Designing a nanobody against a halobacterial acyl dehydratase

The target is acyl dehydratase from Halobacteria: MPPQEGDTHVVERSFSPETVRQFADLSGDDQPRHTEPDPDGRLLVHGLLTATLPTEVGGELGVLGRTFEFEFHRPVYTGQTVRCACVVEAVEETDDRYDLTVGVTCTRDGDVVMTGSVTGIVEG

The starting nanobody, numbered sequentially rather than by an antibody scheme: QVQLVESGGGLVQPGGSLRLSCAASGSTSGIQVMGWYRQAPGEQRESVASMIVDRYPDYADSVKGRFTISRDNAKNTVALQMNSLKPEDTAVYYCHAFYGRGGRAPEYWGQGTQVTVSS

The two are predicted to dock like this:
Amino acid sequence: MPPQEGDTHVVERSFSPETVRQFADLSGDDQPRHTEPDPDGRLLVHGLLTATLPTEVGGELGVLGRTFEFEFHRPVYTGQTVRCACVVEAVEETDDRYDLTVGVTCTRDGDVVMTGSVTGIVEG
Amino acid sequence: QVQLVESGGGLVQPGGSLRLSCAASGSTSGIQVMGWYRQAPGEQRESVASMIVDRYPDYADSVKGRFTISRDNAKNTVALQMNSLKPEDTAVYYCHAFYGRGGRAPEYWGQGTQVTVSS
Repeated sequence: MPPQEGDTHVVERSFSPETVRQFADLSGDDQPRHTEPDPDGRLLVHGLLTATLPTEVGGELGVLGRTFEFEFHRPVYTGQTVRCACVVEAVEETDDRYDLTVGVTCTRDGDVVMTGSVTGIVEG
Repeated sequence: QVQLVESGGGLVQPGGSLRLSCAASGSTSGIQVMGWYRQAPGEQRESVASMIVDRYPDYADSVKGRFTISRDNAKNTVALQMNSLKPEDTAVYYCHAFYGRGGRAPEYWGQGTQVTVSS
């Protein structure tokens, strides 16, 4: 089915300390804020780990991403649930594919933690 | 440039209800998120609820099941229905708007409306 403007997909996820430590190892960003618990026993989730939520939506839709722009507004800690909404904002049909612009907004407990834009393609 | 004006605050007894409303005016095209924050005396401002476009509400844990956010895009308004109010809900409530993407995504705040929950 062809993508349409207004198509919306929502994913939710929380990140465990184990997941955050694994991402610290994978990414090479193992600063103490990501690996050593704060006084409440929490680790700071990497901004790019939060950004895997829109990539999960892209994988489900078969979107080949071309550009990704993210702005990180507020921190996310382990155990908090992040809700990510991806909205198709523009669709341009070409010969055998669709060029998409997707708006991304992530919240945690009502607070906006990340916004972004993804451009990509879906083959027809 | 966006102006946000809150209304609907007041004094209410515990267990009571209030409905807050916020009207956005000015350059309102492109507002992706509208929501509510609150600040009690001596406390930090905290998120209460947000609505992405007109379809995806999210809530602070402390208000889930008691508060309902709704948004009317035709009138550029957002409302917060507050039920089962508790003394801990006493605060100045601020309307908040967040624009979509375009490099820097600005935030806008209202002037606030007082909600007091007291017997």

All structures and binding outcomes here are computational predictions, not measurements.

What happens if we change the binder's tyrosine 56 to histidine, in CDR2?

Prediction: The substitution destabilizes the complex, so the starting design remains the incumbent. Tyr56 rests against the target's Thr8 and Val10, while the mutant cannot be placed reliably. A smaller, more polar ring probably suits this partly hydrophobic patch less well.

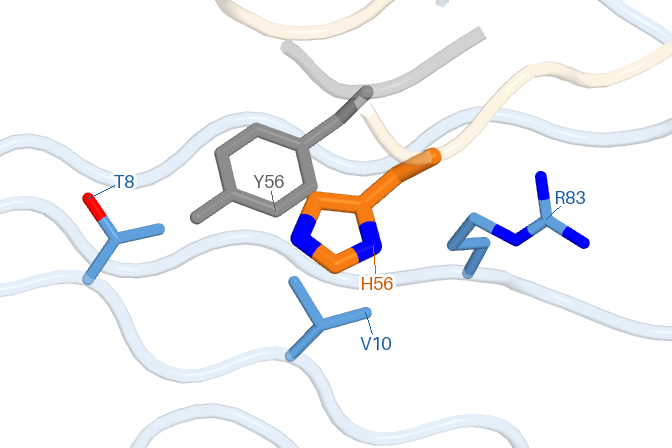
Tyrosine 56 to histidine, with the old side chain gray, the new one orange, and target Thr8, Val10 and Arg83 blue. Each close-up shows one of several predicted models, with close polar atoms joined by dashes; the discussion ignores those that don't recur across predictions.

What about glutamine 32 to leucine in CDR1, together with glycine 100 to arginine in CDR3?

Prediction: Stability is about the same, and the incumbent stays. Leu32, like the glutamine, only grazes the target. Where glycine had no consistent contact, Arg100 forms a salt bridge with target Glu89 and a hydrogen bond to the backbone of target Gly116. But binder Arg101 loses its own bridge to Glu89, so the gain may be largely an exchange.

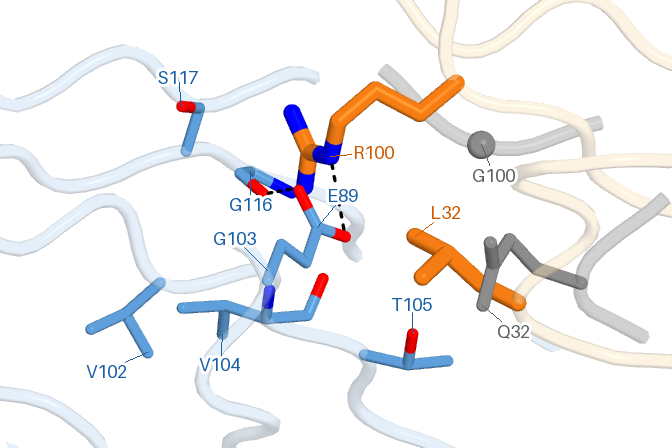
Glycine 100 to arginine and glutamine 32 to leucine, with target Glu89, Thr105 and Gly116.

How does the complex respond to arginine 101 to threonine, in CDR3?

Prediction: Its stability hardly changes, and the mutant is set aside. Arg101 pairs with target Glu89 and leans on target Ser117. Threonine still touches Glu89 but has no charge to offer, and binder Ser47 loses a hydrogen bond to target Gly110. The salt bridge seems to contribute little, as is common on protein surfaces.

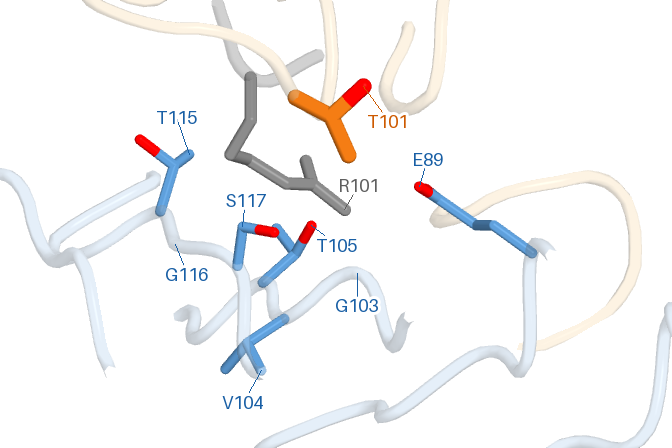
Arginine 101 to threonine, with target Glu89 and Ser117.

Suppose CDR2 takes serine 50 to arginine and tyrosine 56 to threonine. What follows?

Prediction: The pair destabilizes the complex and is dropped. Ser50 hydrogen-bonds to the backbone of target Gly110, where arginine may be too long, and threonine removes the ring that covers target Thr8 and Val10. No dependable arrangement emerges, and either substitution could be responsible.

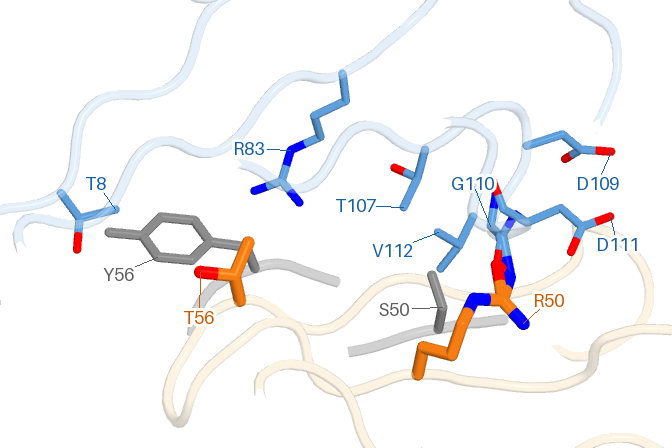
Serine 50 to arginine and tyrosine 56 to threonine, with target Thr8, Arg83 and Gly110.

What does arginine 101 to asparagine do in CDR3?

Prediction: It neither stabilizes nor destabilizes the complex appreciably, so arginine stays. Asn101 gives up the salt bridge and merely brushes target Glu89. Two neutral replacements now suggest that this binder position does not need a positive charge.

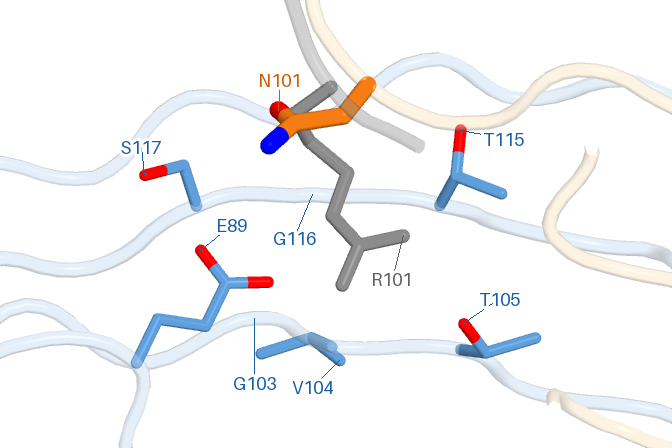
Arginine 101 to asparagine, with target Glu89 and Ser117.

And if tyrosine 59 to alanine in CDR2 joins arginine 101 to tryptophan and glycine 103 to aspartate in CDR3?

Prediction: The complex is destabilized, and none is kept. In the incumbent, Tyr59 lightly touches target Asp109 and Gly110, Arg101 pairs with target Glu89, and Gly103 lies near target Glu69 and Glu71. Removing a positive charge and adding a negative one beside these glutamates may cause repulsion, but the mutant's placement is too uncertain to confirm that.

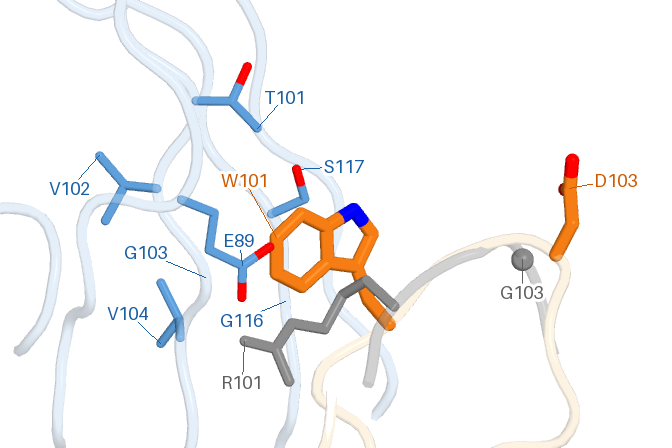
Arginine 101 to tryptophan and glycine 103 to aspartate, with target Glu89, Thr101 and Ser117.

What would you expect from proline 57 to isoleucine, in CDR2?

Prediction: This mutant stabilizes the complex and becomes the incumbent. The backbone of Pro57 hydrogen-bonds to target Arg83, whereas Ile57 makes no lasting contact. The binder shifts, however: its Tyr56 now hydrogen-bonds to Arg83 and meets target Ala85, and its Gln32 bonds to target Thr105. Some contacts with target Asp109, Asp111 and Val112 are lost. The benefit looks indirect, perhaps from releasing proline's constraint on the backbone.

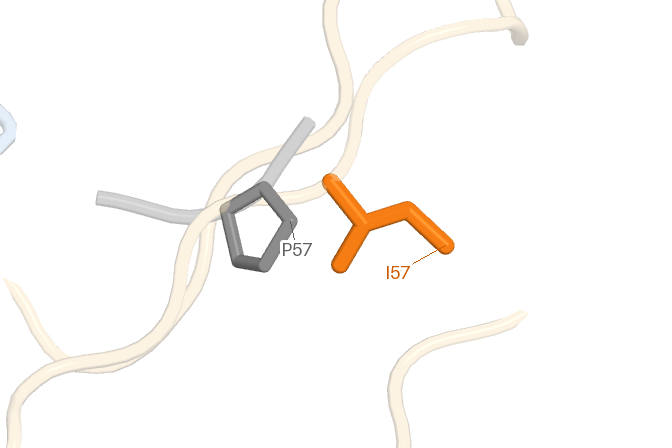
Proline 57 to isoleucine, with no target residue near enough to draw.

How does a mutant with arginine 55 to tyrosine and tyrosine 56 to arginine, both in CDR2, fare?

Prediction: It strongly destabilizes the complex and is discarded. Binder Arg55 touches target Gly6, and Tyr56 lies across target Val10, Arg83 and Ala85. The swap yields no credible binding geometry. Arginine at 56 would plausibly sacrifice the ring's packing and bring a like charge toward Arg83, though position 55 may also matter.

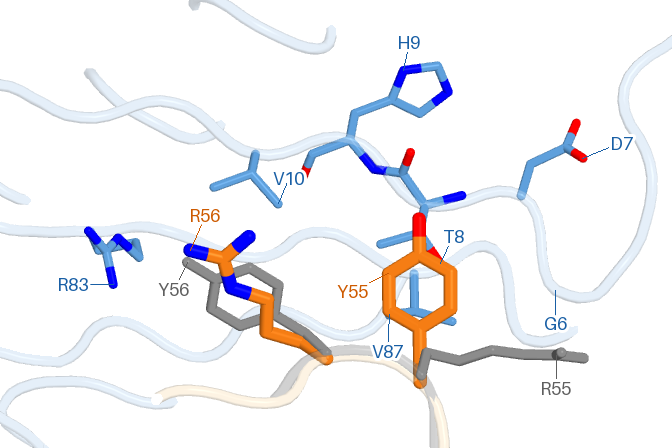
Tyrosine 56 to arginine and arginine 55 to tyrosine, overlaid on the incumbent's pose, with target Gly6, Val10 and Arg83.

What comes of changing all three CDRs, with valine 33 to isoleucine, tyrosine 56 to tryptophan and glycine 100 to proline?

Prediction: The complex is greatly destabilized, and the incumbent stands. Val33 skims target Thr105 and Val112, Tyr56 hydrogen-bonds to target Arg83, and the backbone of Gly100 bonds to target Thr115. Tryptophan may be too bulky, or proline may distort CDR3. Without a trustworthy structure, the causes cannot be separated.

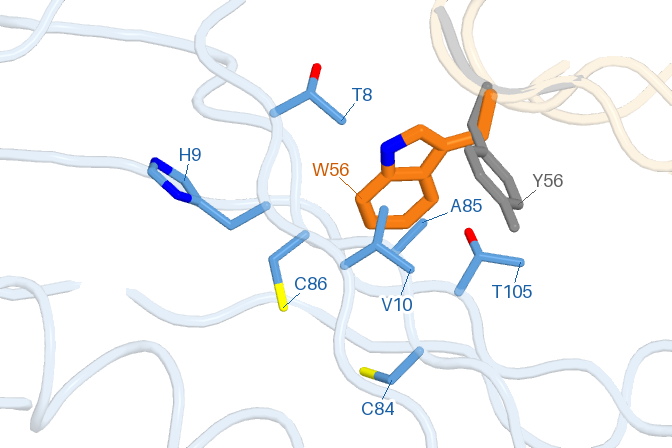
Tyrosine 56 to tryptophan, overlaid on the incumbent's pose, with target Thr8, Val10 and Ala85.

Take valine 33 to proline in CDR1 and phenylalanine 98 to leucine in CDR3. Which way does stability go?

Prediction: Sharply down, so neither is adopted. Phe98 sits against target His73, Val112 and Thr115, and Val33 also approaches Val112. The mutant finds no settled position. Proline might disturb the binder's backbone, or leucine might cover too little surface here, but this pair cannot tell us which.

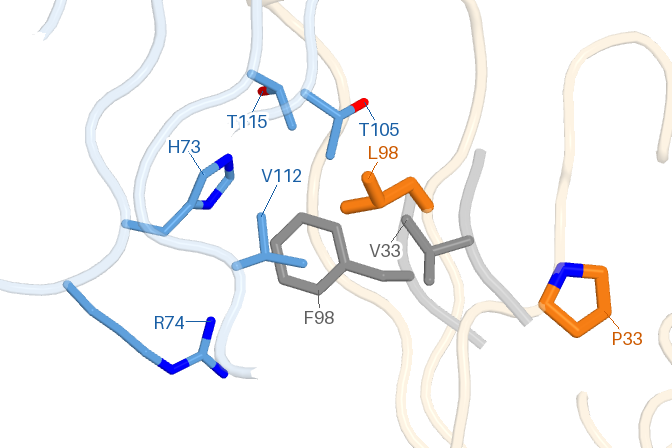
Phenylalanine 98 to leucine and valine 33 to proline, with target His73, Val112 and Thr115.

What is the effect of isoleucine 52 to leucine with valine 53 to leucine, in CDR2?

Prediction: Together they stabilize the complex, giving a new incumbent. Leu52 keeps the contact with target Thr105 and adds target Arg83, while Leu53 stays on target Val87. The binder shifts, bringing its Val33, Ser50 and Ala105 against target Val112, Gly110 and Thr115, respectively. Its Gln32 and Tyr56 lose their hydrogen bonds, so better packing apparently outweighs those losses.

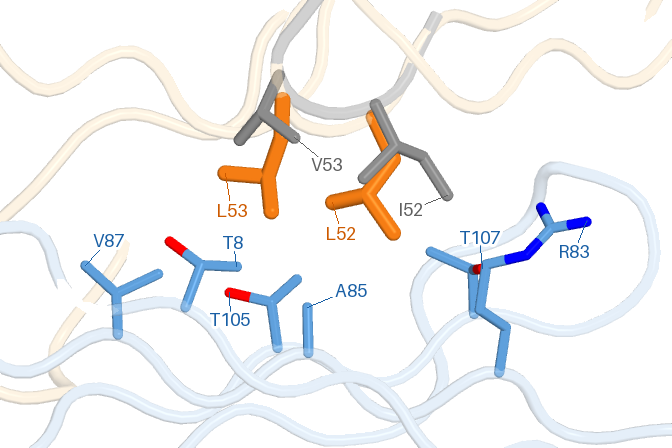
Isoleucine 52 to leucine and valine 53 to leucine, the old binder overlaid on the new pose, with target Arg83, Val87 and Thr105.

Where does glycine 102 to alanine, in CDR3, leave us?

Prediction: Stability is essentially unchanged, and glycine is retained. Gly102 makes glancing contact with target Gly116 and Ser117. Alanine settles against Gly116, but a single methyl group presumably buries too little to matter.

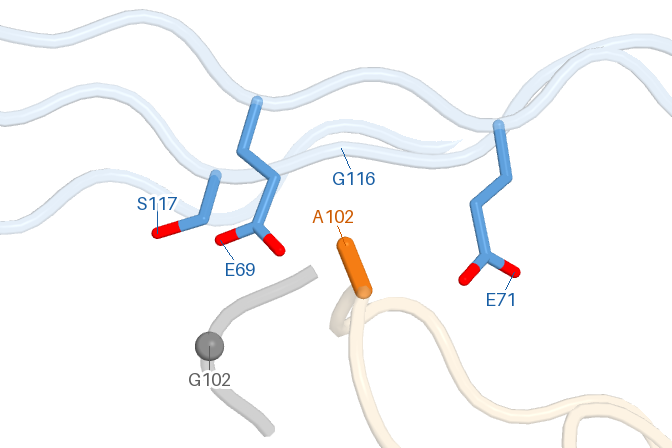
Glycine 102 to alanine, the old binder overlaid on the new pose, with target Gly116 and Ser117.

What if we combine valine 33 to methionine, leucine 52 to tryptophan and phenylalanine 98 to arginine, one in each CDR?

Prediction: The combination severely destabilizes the complex and is rejected. The incumbent's Val33 and Phe98 both cover target Val112, and its Leu52 fits against target Arg83 and Thr105. The mutant has no convincing fit, possibly because it crowds these sites and puts a charge on a hydrophobic patch.

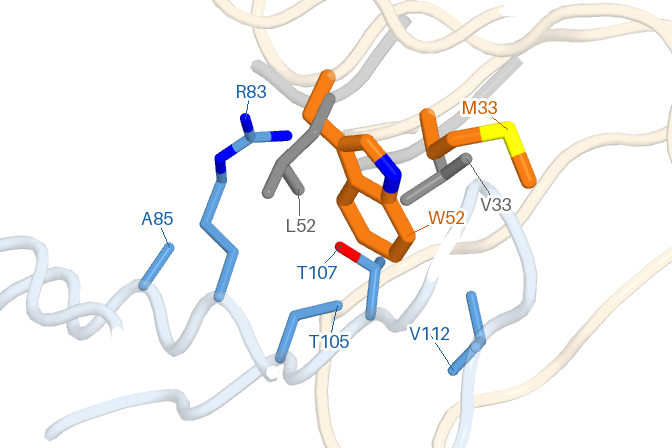
Leucine 52 to tryptophan and valine 33 to methionine, overlaid on the incumbent's pose, with target Arg83, Thr105 and Val112.

What if CDR3 takes phenylalanine 98 to leucine, glycine 100 to asparagine and glycine 102 to phenylalanine?

Prediction: The complex is strongly stabilized, and all three enter the incumbent. Leu98 keeps target Val112 and Thr115, trading target His73 for Thr105. The glycines had offered little contact. Now Asn100 hydrogen-bonds to target Thr105 and the backbone of target Val104, while Phe102 lies over target Glu89, Ala90 and Thr101 and bonds to Glu89 through its own backbone. Binder Leu53 also reaches target Ala85.

Replacing glycines can both add contacts and stiffen a loop, though no single substitution can claim the credit. Leu98 also appeared in the destabilizing mutant with Pro33, which suggests that the proline was the trouble or that leucine needs its new neighbors.

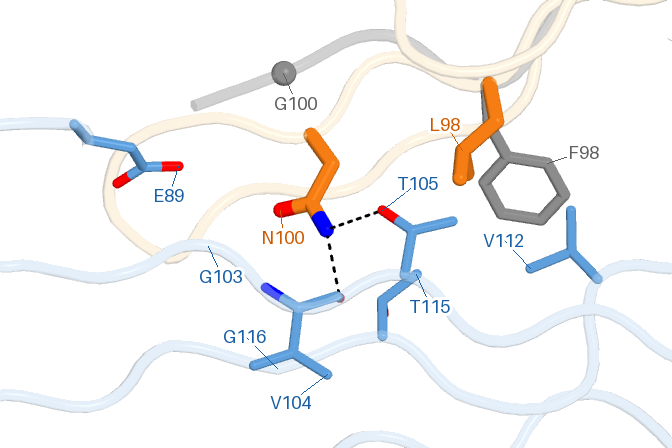
Phenylalanine 98 to leucine and glycine 100 to asparagine, with target Val104, Thr105, Val112 and Thr115.

How do leucine 52 to phenylalanine in CDR2 and alanine 105 to leucine in CDR3 play out?

Prediction: They greatly destabilize the complex and are not carried forward. Leu52 nestles among target Arg83, Ala85 and Thr105, and binder Ala105 meets target Thr115. Both replacements are larger, so crowding may explain why the mutant cannot be docked with confidence.

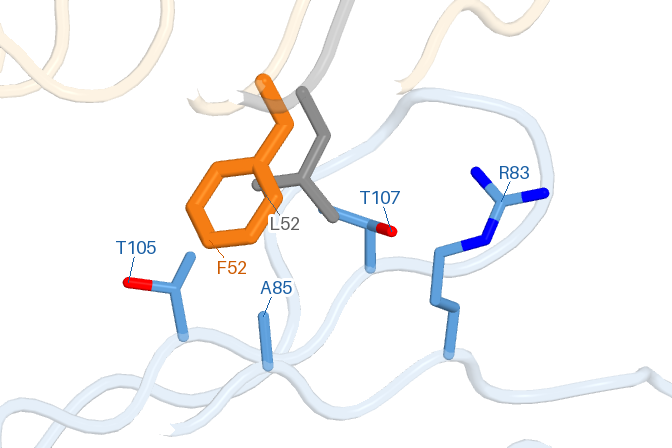
Leucine 52 to phenylalanine, with target Arg83, Ala85 and Thr105.

What results from serine 50 to isoleucine, leucine 52 to tyrosine and leucine 53 to phenylalanine, all in CDR2?

Prediction: A large destabilization, which leaves the incumbent in place. Ser50 already abuts target Gly110, and the leucines cover target Arg83, Ala85, Val87 and Thr105. The mutant's contacts are unresolved, but the added bulk could hold CDR2 away from the target's strands.

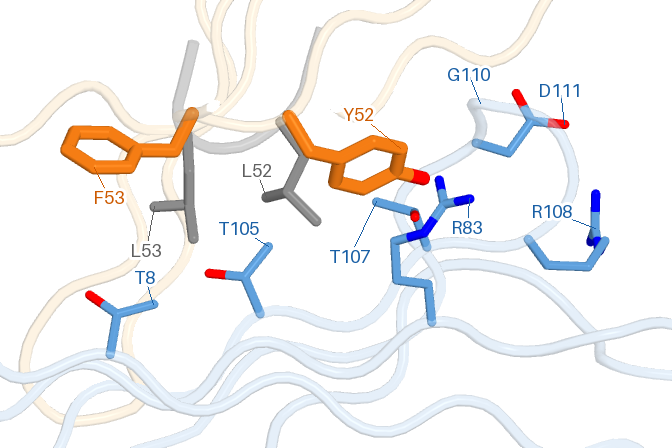
Leucine 53 to phenylalanine and leucine 52 to tyrosine, overlaid on the incumbent's pose, with target Arg83, Thr105 and Thr107.

Consider leucine 98 to proline, arginine 101 to lysine and glutamate 107 to tyrosine, in CDR3. What happens?

Prediction: This mutant heavily destabilizes the complex and is set aside. No reliable interface appears. Proline probably disrupts Leu98's packing against target Thr105, Val112 and Thr115, and tyrosine cannot reproduce Glu107's salt bridge to target Arg74. Lysine is the least likely cause, since Arg101 now only brushes target Glu89.

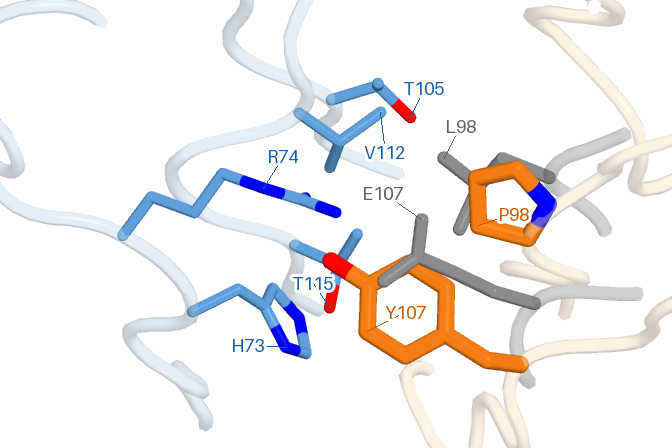
Glutamate 107 to tyrosine and leucine 98 to proline, with target Arg74, Val112 and Thr115.

What about tyrosine 56 to phenylalanine, in CDR2?

Prediction: The complex is about as stable as before, and tyrosine stays. Both rings rest on target Val10 and Arg83, so the hydroxyl appears dispensable in this design.

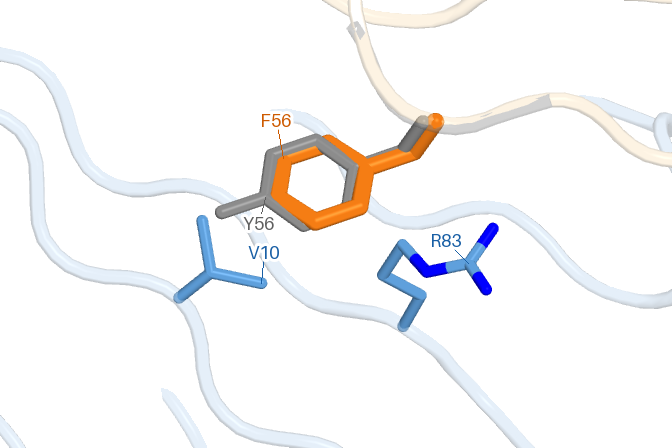
Tyrosine 56 to phenylalanine, with target Val10 and Arg83.

The best design overall carries the substituted residues Leu52, Leu53, Ile57, Leu98, Asn100 and Phe102. It is predicted to form a far more stable complex than the starting nanobody, with a confidently modelled interface.

Its sequence: QVQLVESGGGLVQPGGSLRLSCAASGSTSGIQVMGWYRQAPGEQRESVASMLLDRYIDYADSVKGRFTISRDNAKNTVALQMNSLKPEDTAVYYCHALYNRFGRAPEYWGQGTQVTVSS

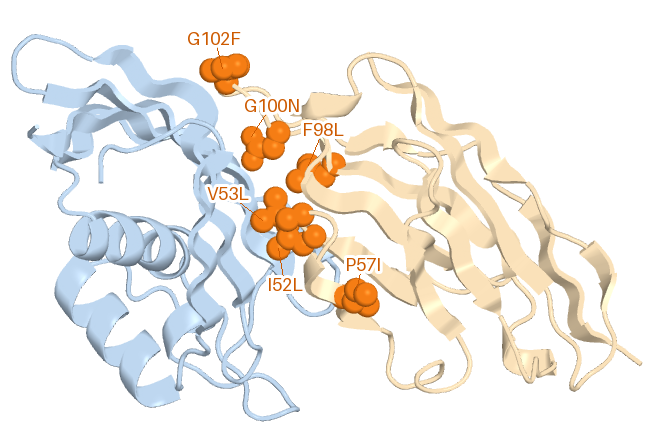
The whole final complex, with the target pale blue, the binder pale orange and the side chains that differ from the start as orange spheres.

What, then, does this target want? The predictions favor medium-sized aliphatic side chains on its strands: binder Leu52 and Leu53 over target Ala85, Val87 and Thr105, and binder Leu98 over target Val112 and Thr115. They favor tyrosine or phenylalanine at binder position 56, against target Val10 and Arg83, and isoleucine over proline at 57. In CDR3, the preferred combination has a hydrogen-bonding asparagine at 100 and an aromatic ring at 102. Around this packing, binder Asp58 and Glu107 pair with target Arg83 and Arg74, and framework Tyr37 hydrogen-bonds to target Asp111, although none of these is tested alone. Binder position 101 tolerates small neutral polar residues.

The predictions disfavor histidine at binder position 56. Less certainly, because these substitutions come in combinations, they also disfavor aromatic rings at 52, extra bulk at 50 or 105, proline at 33, 98 or 100, and loss of the negative charge at 107.